The binder covered an extended, mostly helical surface of the antitoxin VapB2 from Mycobacterium tuberculosis. That surface ran from a helix rich in arginine and glutamine, through a short loop, to a C-terminal region bearing leucine, valine, methionine and tryptophan side chains. The binder was an 84-residue minibinder with three helices.

Target sequence: MSDVLIRDIPDDVLASLDAIAARLGLSRTEYIRRRLAQDAQTARVTVTAADLRRLRGAVAGLGDPELMRQAWR

Starting binder sequence: SEEMLKFIALLRANISEVISIFFSALKKASGGEELSEDAIRKAFKKFIKKAFKNFAKEGGEDDISEEDFEEVVEEALELYEEAQ

All structures were predicted, and each effect came from comparing computed interfaces, not from measurement. Each mutant was made from, and compared with, the best design up to that point, called the reference. All replacements were in the binder.

The K6S replacement, in helix 1, weakened the modelled interaction. Binder Lys6 had rested against target Val47 and Asp51 and formed a salt bridge with Asp51, despite lying near the positive charge of target Arg54. Serine only grazed target Val45 and Val47. The reach and charge of lysine therefore seemed to outweigh any repulsion from the nearby arginine, and the starting design remained the reference.

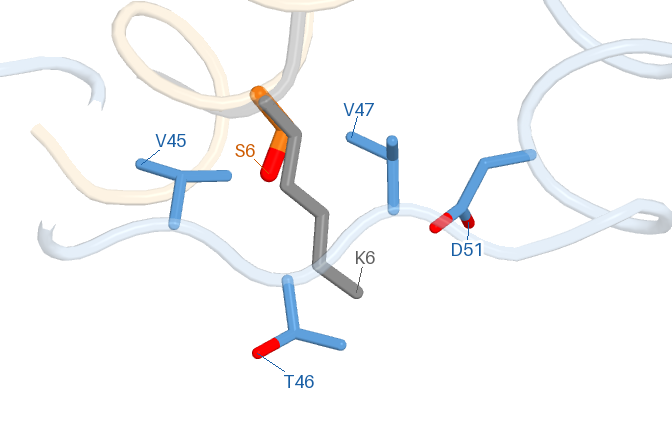
Close-up of K6S, with the old side chain in gray, the new one in orange, and target Val45, Thr46, Val47 and Asp51 in blue. The close-ups each come from a single predicted structure, whose polar contacts are dashed; the description keeps to bonds found in a majority of the models.

Combining K6L and L10W in helix 1 made the modelled interaction far weaker. Binder Leu10 had been nestled among target Val47, Asp51, Leu52 and Leu55. The mutant could not be placed reliably on the target, so its new contacts were unknown. Tryptophan may have been too large for that site, and leucine at position 6 could not form the salt bridge, but the two effects were not separable. Neither replacement was kept.

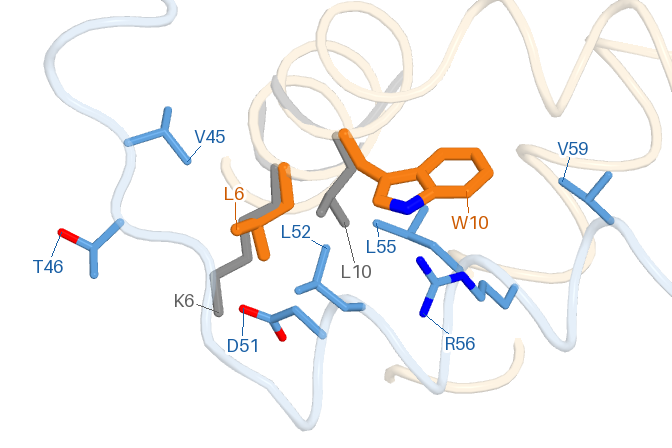
K6L and L10W beside target residues including Val45, Asp51, Leu52 and Leu55.

With A29I in helix 1 and E75L in helix 3, the modelled interaction was probably weaker, and the reference stood. Binder Ala29 had touched target Pro65, Met68 and Trp72 and made a backbone hydrogen bond to Arg69. Isoleucine retained only Met68 and Trp72, while binder Leu75 lay against target Gln38 as the glutamate had. A branched side chain may have fitted position 29 less well, although the second replacement left this uncertain.

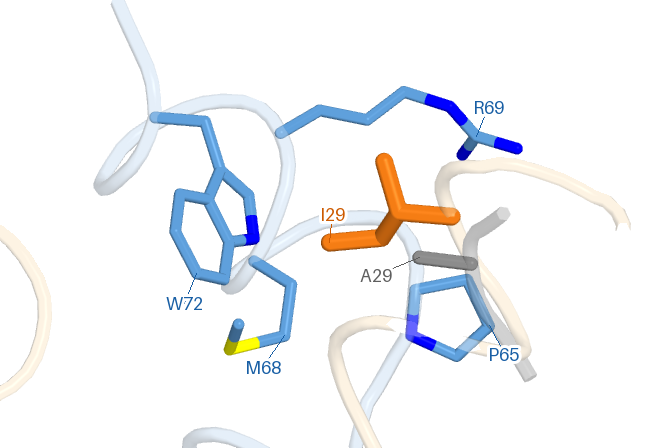
A29I with target Pro65, Met68, Arg69 and Trp72.

A43I and K50F, both in helix 2, left the modelled interaction essentially unchanged and were not carried forward. Binder Ala43 had contacted target Ala71 and Trp72, whereas isoleucine met only Trp72. Binder Phe50 preserved the lysine's contact with target Leu62 and also reached Ala71. The larger hydrophobic residues appeared to redistribute the packing without improving it.

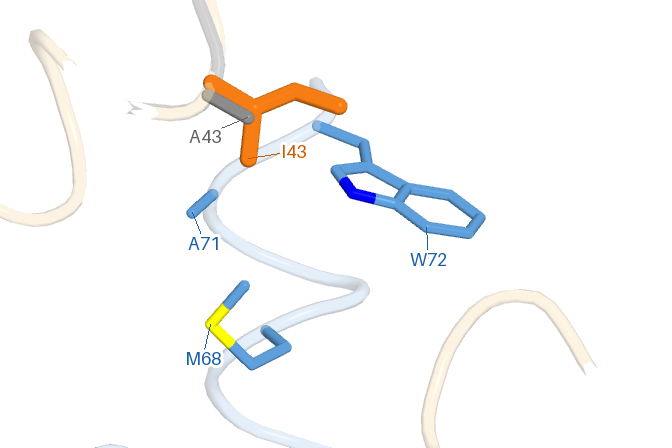
A43I with target Met68, Ala71 and Trp72.

The helix 1 mutant carrying A25L and A29G probably weakened the modelled interaction and was set aside. Binder Leu25 kept the alanine's contacts with target Gly63 and Met68 and added Leu62. Binder Gly29, however, lost target Pro65, Trp72 and the hydrogen bond to Arg69, and scarcely reached Met68. Glycine offers no side chain for packing and tends to destabilize helices, which may have outweighed anything the leucine added.

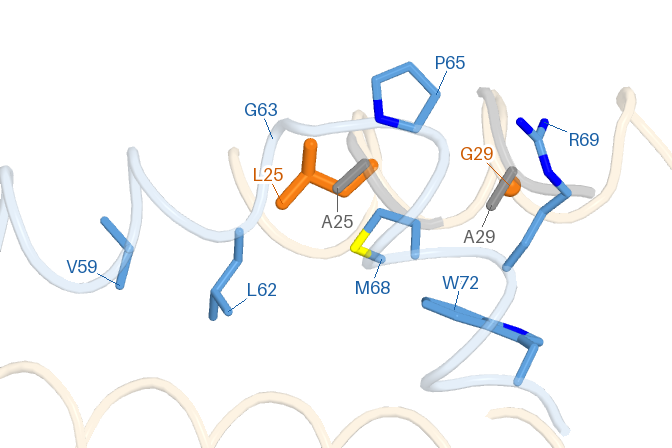
A25L and A29G beside target residues including Leu62, Gly63, Pro65, Met68 and Trp72.

The L5N replacement, in helix 1, strengthened the modelled interaction. Binder Leu5 had leaned on target Gln41 and Val45, whereas asparagine formed a hydrogen bond with Gln41. Nearby, binder Ala9 shifted from target Thr42 to Val45. Side-chain amides can both donate and accept hydrogen bonds, so asparagine was plausibly a better partner for the glutamine. This mutant became the reference.

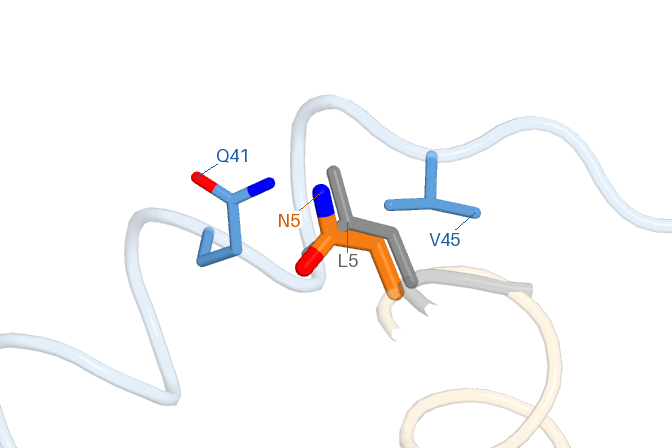
L5N with target Gln41 and Val45.

Pairing A43I with K50S in helix 2 made no appreciable difference to the modelled interaction, and the reference was retained. Binder position 43 contacted target Trp72 before and after, and position 50 likewise stayed against target Leu62. Since both phenylalanine and serine had been tolerated at position 50 alongside Ile43, the lysine's charge seemed to matter little.

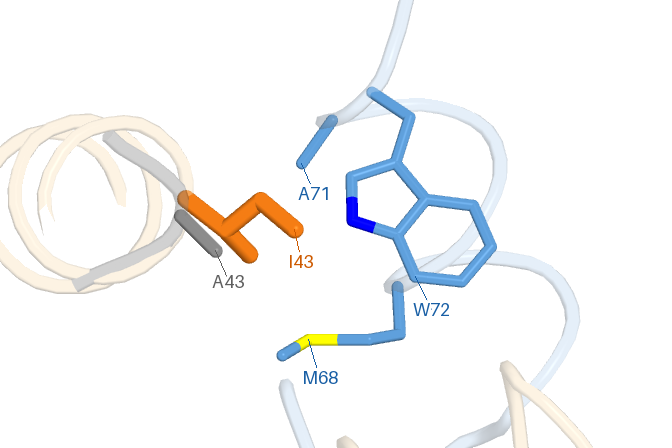
A43I beside target Met68, Ala71 and Trp72.

K6T together with I21M, both in helix 1, gave a weaker modelled interaction and was discarded. Binder Thr6 still touched target Asp51 but could not form the salt bridge. Binder Met21 kept the isoleucine's contact with target Val59 and extended to Ala60. A cost from the methionine could not be excluded, but the agreement with K6S pointed to the missing charge pair.

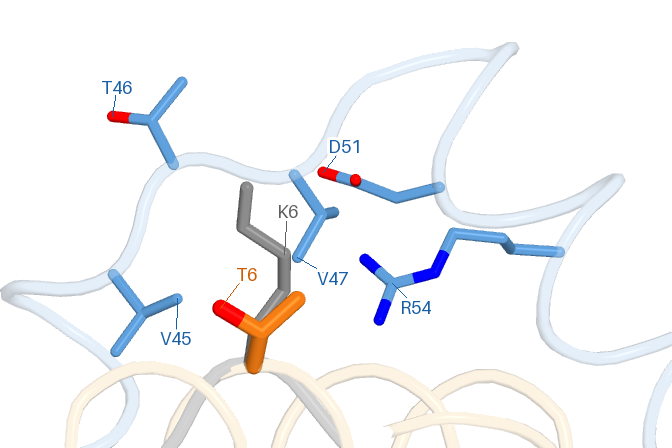
K6T with target Val45, Thr46, Val47, Asp51 and Arg54.

When A9V and A25Q were introduced in helix 1, the modelled interaction grew stronger. Binder Ala9 had touched only target Val45, while valine also reached Thr42 and Val47. Binder Gln25 stayed against target Gly63, exchanged Met68 for Leu62, and donated a hydrogen bond to the backbone of Val59. Fuller packing against the target loop and a polar link that neither alanine nor leucine could provide were both plausible causes, and neither was isolated. Both replacements joined L5N in the reference.

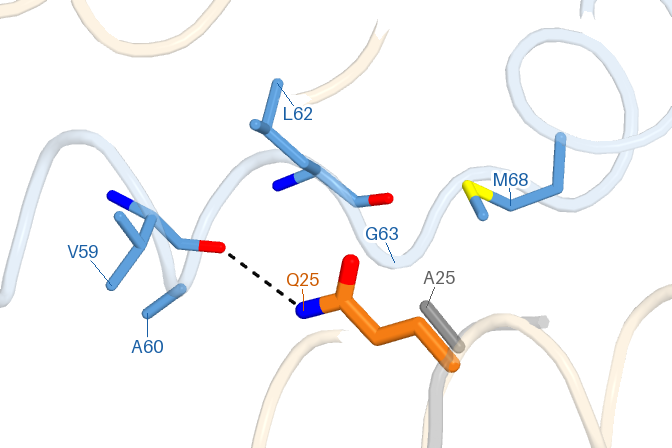
A25Q with target Val59, Ala60, Leu62, Gly63 and Met68.

E3D in helix 1 and E58Q in helix 2 left the modelled interaction about as strong as before, and neither was adopted. Binder Asp3 maintained the glutamate's salt bridge with target Arg54, suggesting that either acid could serve there. Binder Glu58 had lain against the same arginine, whereas glutamine only skimmed target Arg54, Gly57 and Ala58, with no evident net cost.

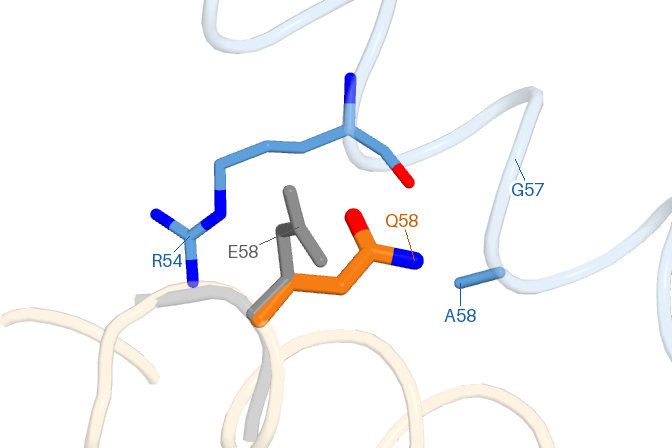
E58Q with target Arg54, Gly57 and Ala58.

The helix 3 replacement E74D had little effect on the modelled interaction, so the reference was unchanged. Binder Asp74 preserved the salt bridge with target Arg34 and added a backbone hydrogen bond to it. Further along the helix, binder Glu82 lost its contact with target Tyr31 and its salt bridge with Arg35, so gains and losses may have cancelled.

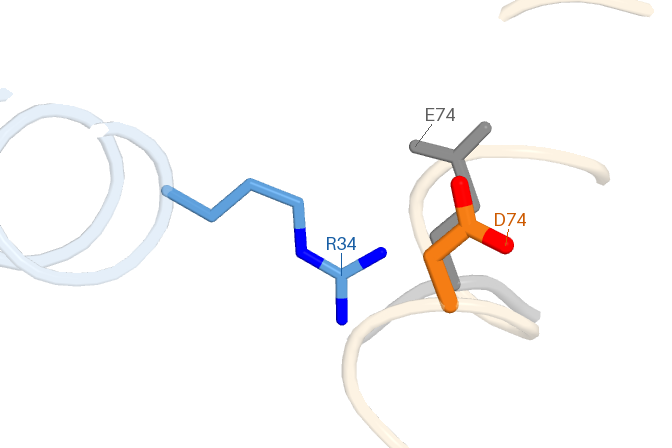
E74D with target Arg34.

L10K, in helix 1, greatly weakened the modelled interaction and was rejected. No dependable arrangement of the complex emerged. Binder Leu10 had occupied a largely hydrophobic site formed by target Val47, Leu52 and Leu55, with Asp51 alongside. Burying a charge there was presumably costly, even with an acid nearby. Together with the earlier mutant containing L10W, this suggested that the site required a nonpolar side chain of moderate size.

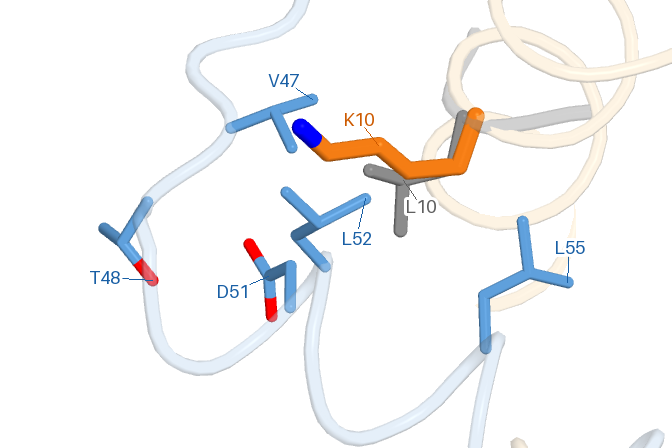
L10K with target Val47, Thr48, Asp51, Leu52 and Leu55.

With F55V in helix 2, the modelled interaction became far weaker, and the reference was kept. Binder Phe55 had lain against target Arg54 and Leu55 and made a backbone hydrogen bond to Arg54. The mutant's placement was too uncertain for contacts to be assigned. Valine is also hydrophobic, so the loss probably reflected its shorter reach, the missing aromatic surface, or its poorer fit in a helix.

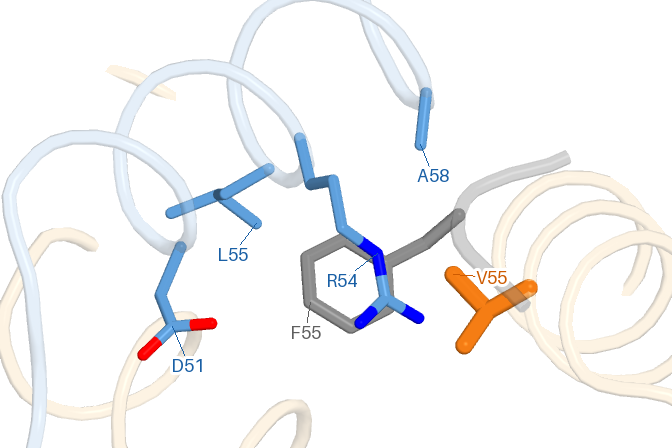
F55V with target Asp51, Arg54, Leu55 and Ala58.

The mutant combining M4Y in helix 1 with K42Q in helix 2 had a weaker modelled interaction and was dropped. Binder Met4 had only brushed target Gln41, and tyrosine gained a hydrogen bond to Gln38. Binder Lys42 had been hydrogen-bonded to the backbone of target Arg73, whereas glutamine made only marginal contact with Ala71. Binder Lys46 also lost its hold on target Gln70 and Ala71. Looser attachment to the target's C-terminus was a possible cause, although neither replacement was tested alone.

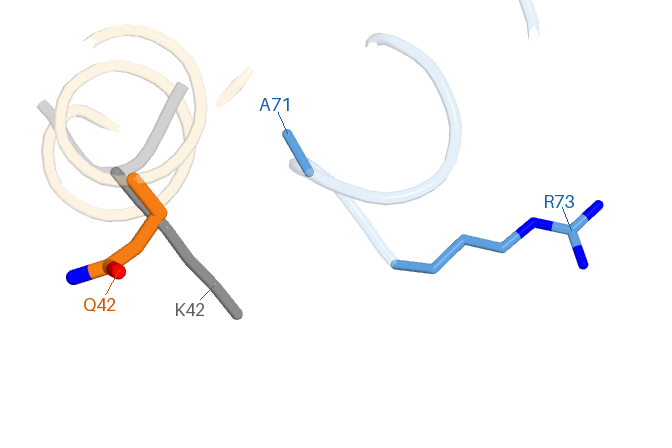
K42Q with target Ala71 and Arg73.

N5L, which restored the starting residue in helix 1, weakened the modelled interaction. Leucine kept the contact with target Val45 but gave up the hydrogen bond to Gln41. Asparagine had now been favored over leucine in two sequence backgrounds, supporting the inference that this polar contact was useful. Binder Asn5 stayed in the reference.

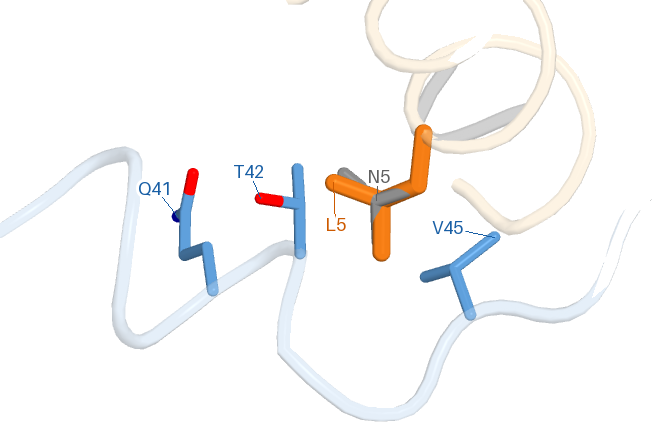
N5L with target Gln41, Thr42 and Val45.

F47W in helix 2 and E81D in helix 3 together made the modelled interaction stronger. Binder Phe47 had contacted target Val59 and Leu62 in the reference, and the larger tryptophan ring also reached Met68. Binder Asp81 kept the salt bridge and packing with target Arg23 but lost the glutamate's backbone hydrogen bond to it and the contact with Leu24. Binder Arg41 also gained a hydrogen bond to the backbone of target Arg23. Broader hydrophobic coverage was a reasonable explanation, but the gain could be assigned only to the pair, and both entered the reference.

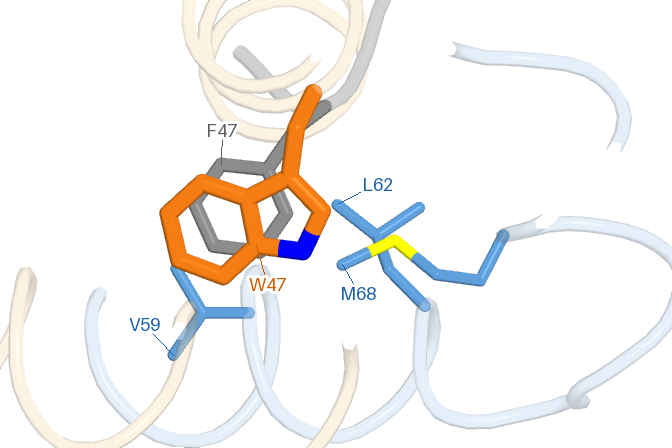
F47W with target Val59, Leu62 and Met68.

After G59A, in helix 2, the modelled interaction was much the same, and the replacement was not retained. Glycine and alanine both made only glancing contact with target Arg54, consistent with a peripheral position where an extra methyl group had little to engage.

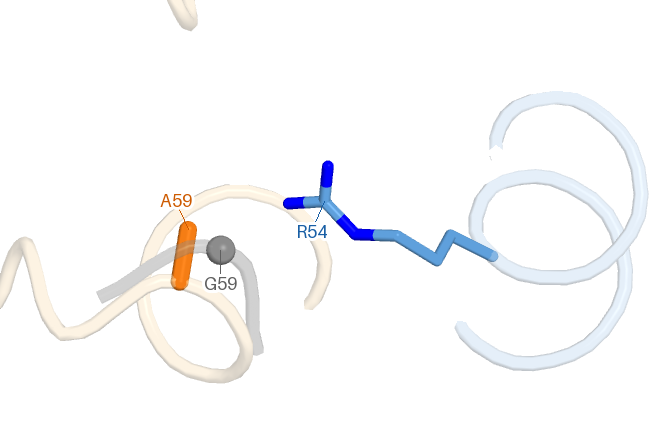
G59A with target Arg54.

The best design overall was the reference carrying L5N, A9V, A25Q, F47W and E81D. Its modelled interaction was far stronger than that of the starting design, and its interface was predicted with confidence.

Final binder sequence: SEEMNKFIVLLRANISEVISIFFSQLKKASGGEELSEDAIRKAFKKWIKKAFKNFAKEGGEDDISEEDFEEVVEEALELYDEAQ

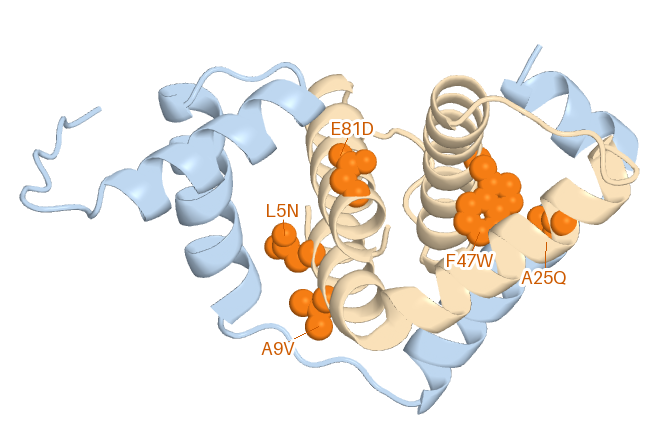
The whole final complex, with the target in pale blue, the binder in pale orange, and side chains that differ from the start as orange spheres.

Above all, the predictions favored a close hydrophobic fit around target Val47, Leu52 and Leu55, provided by leucine at binder position 10 and, beside target Arg54 and Leu55, phenylalanine at position 55. Around this core they favored lysine at binder position 6 to pair with target Asp51, and asparagine at position 5 to meet target Gln41. The asparagine's hydrogen bond was absent from the final model, where it packed against target Gln41, Thr42 and Val45, so that bond may not fully explain the preference.

Other predicted preferences rested on paired replacements. A compact hydrophobic valine at binder position 9, against the target loop, was favored together with glutamine at position 25, bonded to the backbone of target Val59. Tryptophan at binder position 47, across target Val59, Leu62 and Met68, was favored together with aspartate at position 81, opposite target Arg23. Either acid was tolerated at binder positions 3 and 74, which faced target arginines, and the changes tried at positions 43, 50, 58 and 59 brought no clear benefit.

The predictions argued against a charged residue at binder position 10, a small branched one at 55, a return to leucine at 5, and short neutral side chains at 6. On less direct evidence, they also favored avoiding tryptophan at position 10 and keeping the small alanine at 29 and the lysine at 42.